How does an antibody grip a greasy patch ringed by charges? This site on the PNT domain of human GA-binding protein alpha chain sets leucine, valine and methionine among acidic and basic side chains, so covering it means displacing water from polar groups too.

Target: AALEGYRKEQERLGIPYDPIQWSTDQVLHWVVWVMKEFSMTDIDLTTLNISGRELCSLNQEDFFQRVPRGEILWSHLELLRKYV

Starting antibody Fv: VH: QVQLVESGGGVVRPGRSLRLSCAASGFTDSDYSMNWVRQAPGKGLEWVAYIRRNGGKKYYRDSVKGRFTISRDDSKNTLYLQMNSLRTEDTAVYYCARDFNLSDSDGYQLLIIDVWGLGTTVTVSS VL: DIVMTQSPLSLSVTPGEPASISCRSSQSLVNSYGLGLVDWYLQKPGHSPQLLIYLGFIRFSGVPDRFSGSGSGTEYTLKISRVEAEDVGVYYCMQSLQLPLTFGQGTKLEIK

The predicted pose of the binder on its target:
């Protein structure tokens, strides 16, 4: 369900399926989409003003140091990367 | 720590010029889009001008086009507002303000002002 | 220009009670990505404005969780769940869908 929802957005906006290919704009669109979908209001977007390449280079520990309340974001990113 | 400090305000007669400066500290000014926003005495906020990051495009509210020029000097980490042909309705506190741009793309611009300066007062009266 | 209309223009609240401020726009503020491009600012007496909520619902870093934003289309709301003395000031909504950036008239919040 969460995967299908974002896949529809990716098709509508021409956002690559593989997050490693995302521009900074596309990373931020994804973050805000997840925040809206899961009613998250406290993520500091400035910590994720990075490219898809940079995003996908983070391991779990690095990601959570950057985004302390990012569990849903991390899980969704793993899902997207698994089904490219 | 991120800070913006304006200067150059004063009292002038109509038709005169002033140049406002906004000194940025704690970040590189040219990496961010920047705004001037003004507030007339006892009134609300009014956007004046905007310059996109990295020497980018400049935008103005209609009432100041041709009279005001926004610019920056990268060597001094300073934003400017040159105000010519001042009118009494230009009387206000002027704030410089930083966007934390979420995009560098012309097609996807999210303009979010996250840092405001302290303000400098411009009074235009006869 | 997009006109932003706030209501109420002033609000007097007993400490600990909730407050709600609405902002209505002359046209939809939703961009092609489905985002409502409305930000909320507080200007405390004698101070410059400070960002509270951006993109309609996201709390800026350091803003207490008693502040929340919601809305879509042409109507957006800022809520304070329990007003405190430090919340006094003038609240502004701003649209960033198109230039010129435009603000609401402001809502003055006072403690009774």
């Amino acid at each position: 369900a969460a995967l299908e929802g974002y896949r529809k957005e990716q098709e509508r906006l021409g956002i690559p399926y593989d997050p490693i290919q995302w521009s900074t704009d596309q990373v931020l669109h994804w973050v805000v989409w997840v925040m809206k979908e899961f009613s998250m209001t406290d993520i500091d977007l400035t910590t994720l003003n990075i490219s898809g390449r940079e995003l996908c280079s983070l391991n779990q520990e690095d990601f959570f140091q950057r985004v302390p309340r990012g569990e849903i974001l991390w899980s969704h990113l793993e899902l997207l990367r698994k089904y490219v | 720590q991120v800070q913006l400090v304006e200067s150059g305000g004063g009292v002038v007669r109509p038709g005169r010029s002033l140049r406002l400066s906004c000194a940025a500290s704690g970040f590189t000014d040219s990496d961010y889009s920047m705004n001037w926003v003004r507030q007339a005495p006892g009134k609300g906020l009014e956007w004046v001008a905007y310059i996109r990051r990295n020497g980018g495009k400049k935008y103005y509210r209609d009432s100041v086009k041709g009279r005001f020029t926004i610019s920056r000097d990268d060597s001094k980490n300073t934003l400017y507002l040159q105000m010519n042909s001042l009118r009494t309705e230009d009387t206000a506190v002027y704030y410089c303000a930083r966007d934390f741009n979420l995009s560098d793309s012309d097609g996807y611009q999210l303009l979010i002002i996250d840092v405001w300066g302290l303000g400098t007062t411009v009074t235009v009266s006869s | 220009d997009i006109v932003m209309t706030q209501s109420p223009l002033s609000l007097s609240v007993t400490p600990g009670e909730p407050a709600s401020i609405s902002c209505r726009s002359s046209q939809s503020l939703v961009n092609s990505y489905g985002l409502g491009l409305v930000d909320w600012y507080l200007q405390k007496p004698g101070h410059s404005p400070q960002l509270l909520i951006y993109l309609g619902f996201i709390r800026f870093s350091g803003v207490p969780d008693r502040f929340s934003g919601s809305g879509s289309g042409t109507e957006y709301t800022l809520k304070i769940s329990r007003v405190e003395a430090e919340d006094v000031g003038v609240y502004y909504c701003m649209q960033s869908l198109q230039l010129p950036l435009t603000f609401g008239q402001g809502t003055k919040l006072e403690i009774k």

Nothing here is measured: every structure and every change in binding is a computed prediction. Numbering runs sequentially along each chain. Antibody residues are labelled heavy or light, and unlabelled residues are the target's. Each round modifies the incumbent, the best design so far.

## Round 1: light 34

Light Gly34Asp adds an acid in CDR-L1, where the glycine backbone hydrogen-bonds to Lys36. Here the replacement raises predicted binding and gives a new incumbent. The aspartate keeps that bond and forms a salt bridge with Arg12, which probably outweighs repulsion from nearby Glu9. Light Tyr54 also gains a hydrogen bond to the Leu45 backbone, while light Ser32 loses its bond to Arg12.

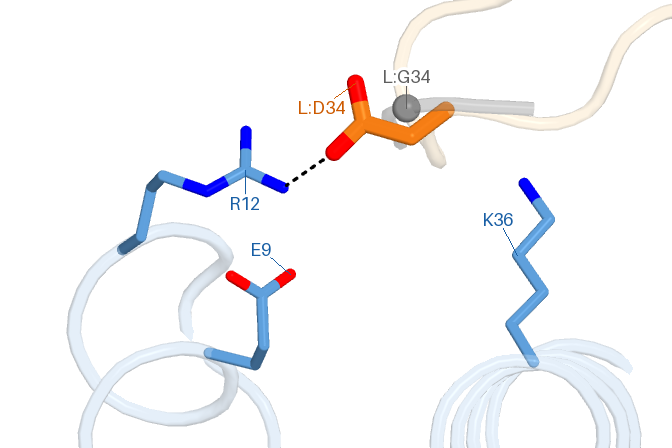
Light Gly34Asp with Glu9, Arg12 and Lys36, showing the old residue in gray, the new in orange and the target's in blue. These views use one predicted model apiece and draw its polar contacts as dashes; a bond that most other predictions lack is treated as absent in the text.

## Round 2: heavy 100 and 108

Heavy Phe100Ala + heavy Tyr108Ile removes CDR-H3 rings that rest on Thr46 and Asp25, respectively. The predicted binding verdict is neutral, and the incumbent stays. Alanine only grazes Thr46 and isoleucine finds no lasting partner, suggesting that neither ring is essential.

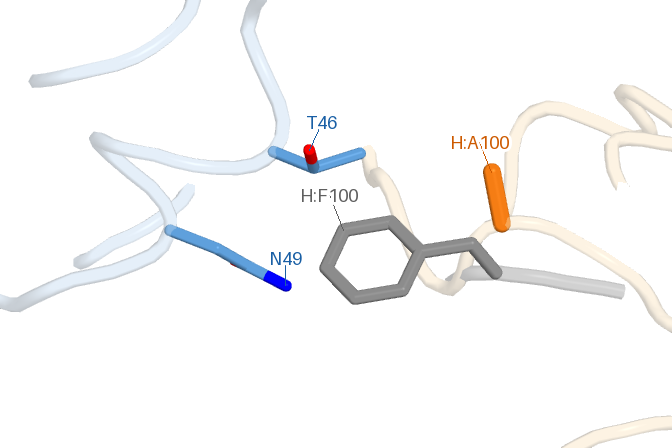
Heavy Phe100Ala with Thr46 and Asn49.

## Round 3: heavy 103

Next is heavy Ser103Arg, at a serine hydrogen-bonded to Asp25. Predicted binding worsens. Arginine lies against Asp25 without forming a salt bridge, and the bonds from heavy Asn101 to Asn49 and light Tyr54 to Leu45 disappear. The long side chain may unsettle the surrounding fit.

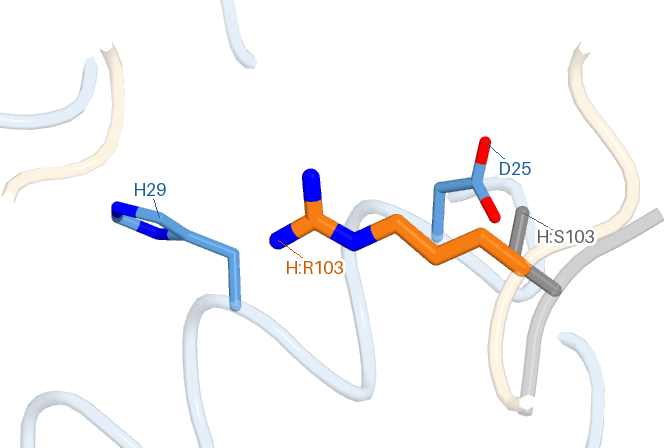
Heavy Ser103Arg with Asp25 and His29.

## Round 4: light 54 and 57

Light Tyr54His + light Phe57Met changes a framework tyrosine against Leu45 and a CDR-L2 ring spanning Val32, Met35 and Lys36. The variant is modelled as a severely compromised binder. Its placement is too uncertain to read contacts from. Lost hydrophobic coverage is a plausible cause, though neither replacement is tested alone.

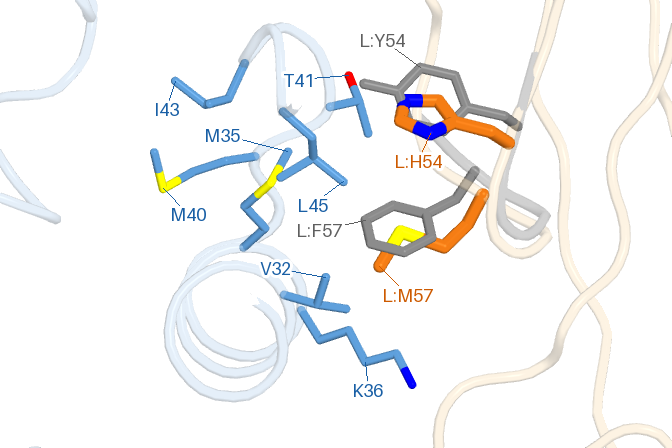
Light Tyr54His + light Phe57Met with Val32, Met35, Lys36 and Leu45.

## Round 5: light 33 and 58

Light Tyr33His + light Ile58Trp alters a tyrosine touching His29 and an isoleucine touching Met35 and Leu45. Here the pair sharply lowers predicted binding. No reliable arrangement emerges, so contacts cannot explain the drop, and crowding by tryptophan is only a guess.

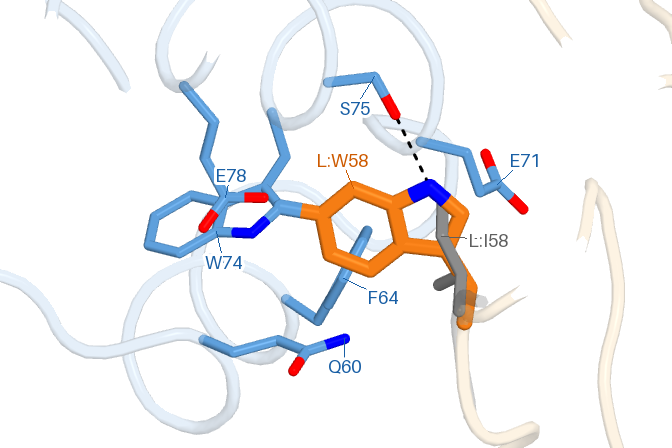
Light Ile58Trp near Phe64, Glu71 and Trp74, with the old binder overlaid on the new pose.

## Round 6: heavy 100 and light 58

Heavy Phe100Lys + light Ile58Thr puts polar residues at the contact with Thr46 and at that with Met35 and Leu45. The computed verdict is strongly unfavorable. Lysine still reaches Thr46, but threonine loses Met35, and light Tyr54 loses its bond to Leu45. Uncovering Met35 may be costly, although the new charge could also contribute.

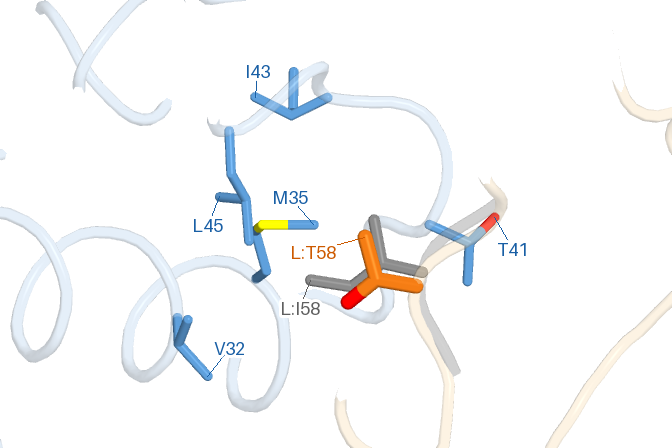
Light Ile58Thr with Val32, Met35 and Leu45.

## Round 7: light 34

Light Asp34Glu lengthens the acid that pairs with Arg12 and bonds through its backbone to Lys36. Modelled binding worsens. Glutamate keeps both interactions and remains near Glu9, while the light Tyr54 bond to Leu45 disappears. With charge unchanged, the extra length probably shifts how the antibody sits.

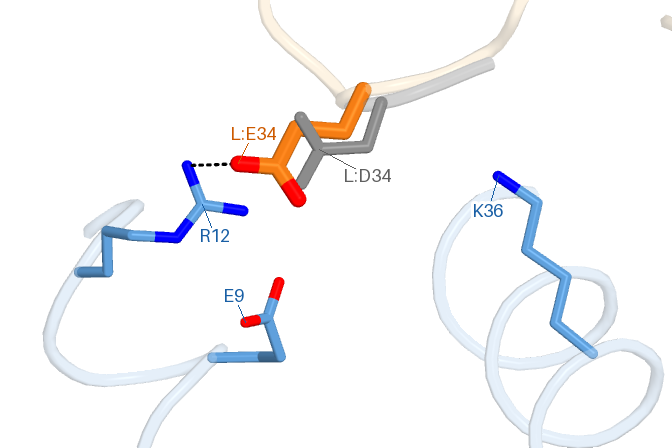
Light Asp34Glu with Glu9, Arg12 and Lys36.

## Round 8: heavy 108 and light 33

Heavy Tyr108Asn + light Tyr33Asn swaps the rings on Asp25 and His29 for small amides. The variant is predicted to be a weaker binder. Heavy Asn108 has no stable contact, light Asn33 merely brushes Leu13, and packing on Val32 and Leu45 thins elsewhere. Since round 2 tolerates losing the heavy ring, the light replacement is the likelier cause.

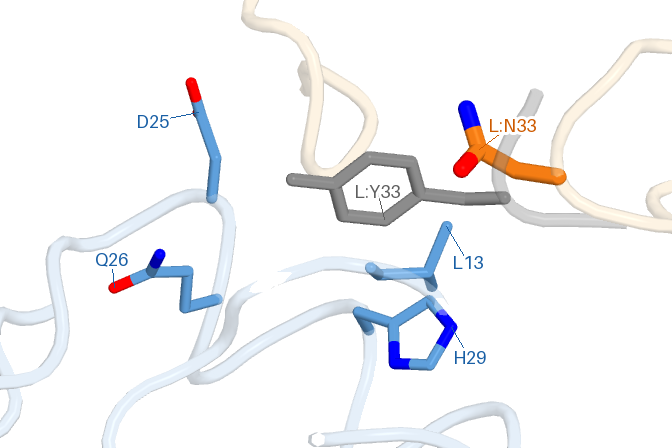
Light Tyr33Asn with Leu13, Asp25 and His29.

## Round 9: heavy 105

Heavy Ser105Asn replaces another serine hydrogen-bonded to Asp25. Here the change keeps predicted binding steady and is not carried forward. Asparagine bonds to Thr24 instead, apparently an even trade once neighboring contacts adjust.

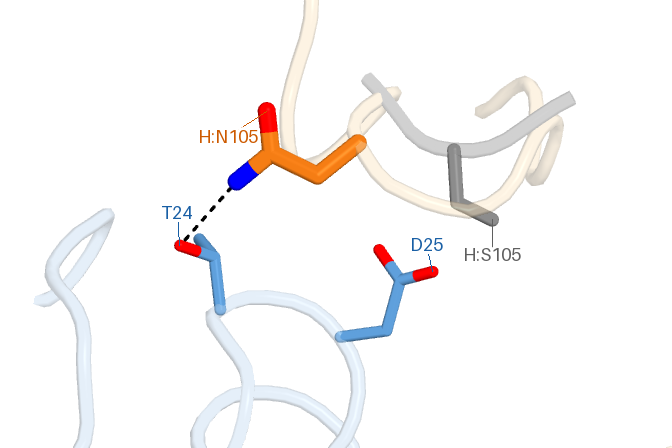
Heavy Ser105Asn with Thr24 and Asp25.

## Round 10: heavy 105 and light 35

Heavy Ser105Asp + light Leu35Ile changes that same serine and a leucine resting on Val32. The predicted verdict is slightly favorable, and the pair enters the incumbent. Isoleucine keeps Val32, while aspartate sits against Asp25 despite their like charges. These contacts do not readily explain the small gain, and neither replacement can claim it alone.

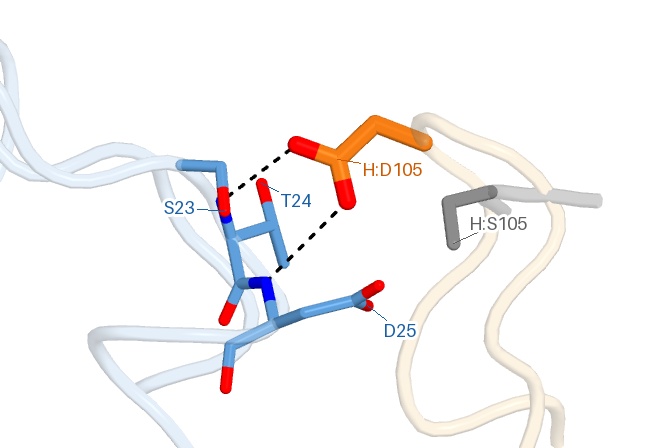
Heavy Ser105Asp with Ser23, Thr24 and Asp25.

## Round 11: heavy 100 and 103

Heavy Phe100Leu + heavy Ser103His revisits the ring on Thr46 and the hydroxyl bonded to Asp25. Predicted binding holds, and so does the incumbent. Leucine retains Thr46, while histidine bonds to Asp25, touches Thr24 and Leu28, and adds a backbone bond to Asn49. Loss of the light Asp34 salt bridge may offset these gains.

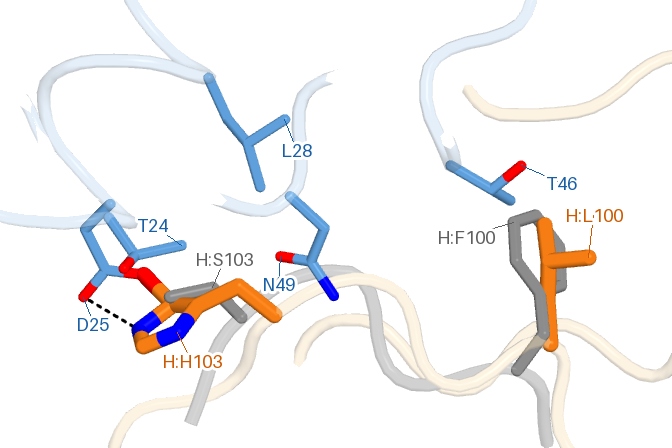
Heavy Phe100Leu + heavy Ser103His with Thr24, Asp25, Leu28, Thr46 and Asn49.

## Round 12: heavy 103 and light 35

Heavy Ser103Thr + light Ile35Val adds a methyl group at the Asp25 contact and removes one at the Val32 contact. The variant is modelled as a poorer binder. Threonine touches Asp25 without hydrogen-bonding to it, valine hardly reaches Val32, and the Arg12 salt bridge goes. Any of these losses could contribute.

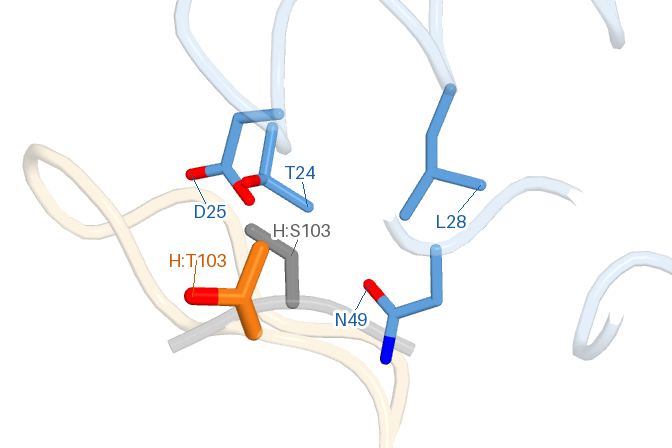
Heavy Ser103Thr with Thr24, Asp25, Leu28 and Asn49.

## Round 13: heavy 104 and 110

Heavy Asp104Asn + heavy Leu110Tyr changes CDR-H3 residues with no persistent target contact. Here the pair raises predicted binding and is carried forward. Asparagine hydrogen-bonds to the Asn49 backbone, while tyrosine stays unengaged. An amide can donate a hydrogen bond where a carboxylate cannot, which may explain the gain, though an indirect effect of the tyrosine remains possible.

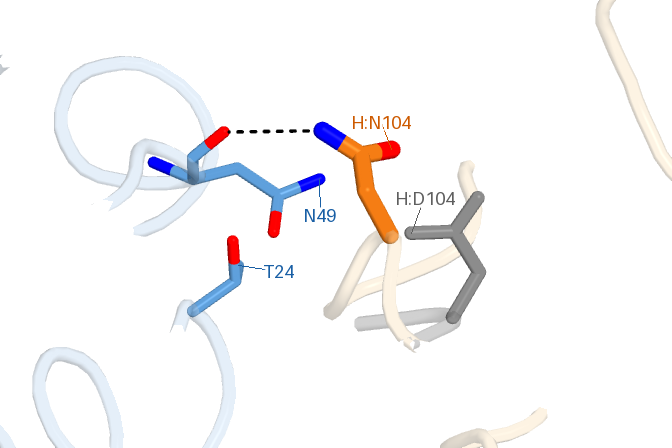
Heavy Asp104Asn with Thr24 and Asn49.

## Round 14: light 35 and 57

Light Ile35Met + light Phe57Gln replaces the isoleucine on Val32 and the ring across Val32, Met35 and Lys36. The computed verdict is heavily unfavorable. Methionine keeps Val32 and reaches His29, but glutamine retains only Lys36. As in round 4, losing the ring is a likely cause, though again it is not isolated.

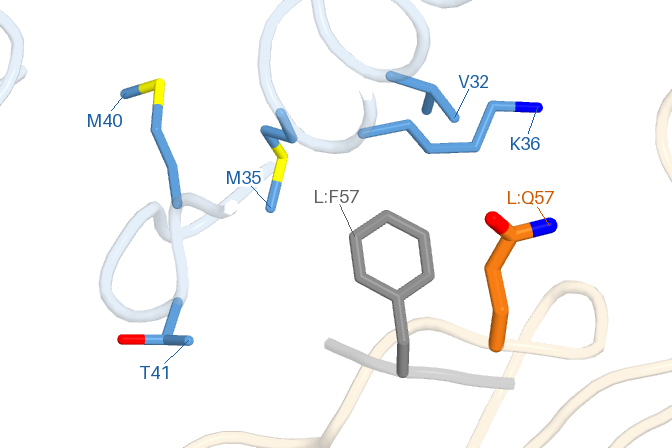
Light Phe57Gln with Val32, Met35 and Lys36.

## Round 15: heavy 111

Heavy Leu111Asp puts a charge at a position with no regular target partner. Predicted binding holds, leaving the incumbent in place. The aspartate does not engage the target either, which probably explains the tolerance.

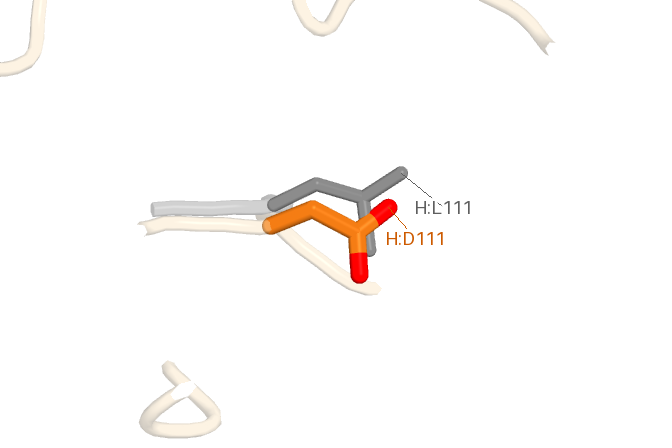
Heavy Leu111Asp, with no target residue close enough to draw.

## Round 16: heavy 100 and 106

Heavy Phe100Gly + heavy Asp106Gly removes the ring on Thr46 and an acid without a lasting contact. The variant is predicted to be a much weaker binder. Heavy Gly100 only skims Thr46 and Asn49, heavy Leu102 leaves Leu45, and heavy Ser103 loses its bond to Asp25. Because alanine at heavy 100 is tolerated in round 2, a loop loosened by glycines seems a better explanation than the missing ring.

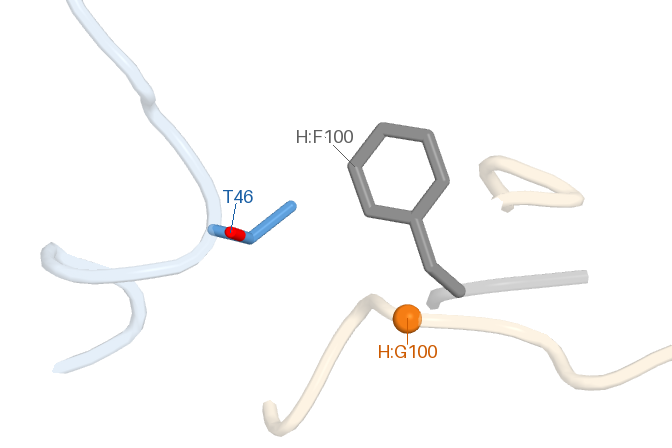
Heavy Phe100Gly with Thr46.

## What the predictions favor

The best design comes from round 13 and carries light Gly34Asp + light Leu35Ile + heavy Asp104Asn + heavy Ser105Asp + heavy Leu110Tyr. Its predicted binding is far better than that of the starting Fv, with moderate confidence in the modelled interface.

Final Fv: VH: QVQLVESGGGVVRPGRSLRLSCAASGFTDSDYSMNWVRQAPGKGLEWVAYIRRNGGKKYYRDSVKGRFTISRDDSKNTLYLQMNSLRTEDTAVYYCARDFNLSNDDGYQYLIIDVWGLGTTVTVSS VL: DIVMTQSPLSLSVTPGEPASISCRSSQSLVNSYDIGLVDWYLQKPGHSPQLLIYLGFIRFSGVPDRFSGSGSGTEYTLKISRVEAEDVGVYYCMQSLQLPLTFGQGTKLEIK

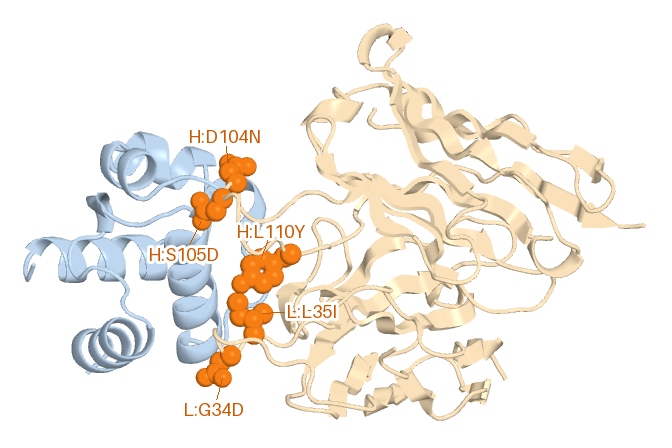
The whole final complex, with the target pale blue, the antibody pale orange and side chains that differ from the start as orange spheres.

At the center, the predictions favor hydrophobic cover for Leu28, Val32, Met35 and Leu45: aromatic rings at light 54 and 57, and leucine or isoleucine as found at light 35, light 58 and heavy 102. Light Tyr33 extends that cover to Leu13 and His29. These preferences rest on modelled contacts and paired replacements, so individual contributions remain uncertain.

At the rim, they favor polar groups with the appropriate reach. Aspartate at light 34 pairs with Arg12 and outperforms both glycine and glutamate. Heavy Ser103 bonds to Asp25, and heavy Asn101 and heavy Asn104 bond to Asn49. Light Arg59, never varied, holds Thr41 and Asp42.

Heavy 100, 105, 108 and 111 allow some latitude. The predictions argue against shrinking the light chain's hydrophobic contacts or making them polar, against arginine at heavy 103 despite the neighboring acid, and against paired glycines at heavy 100 and 106.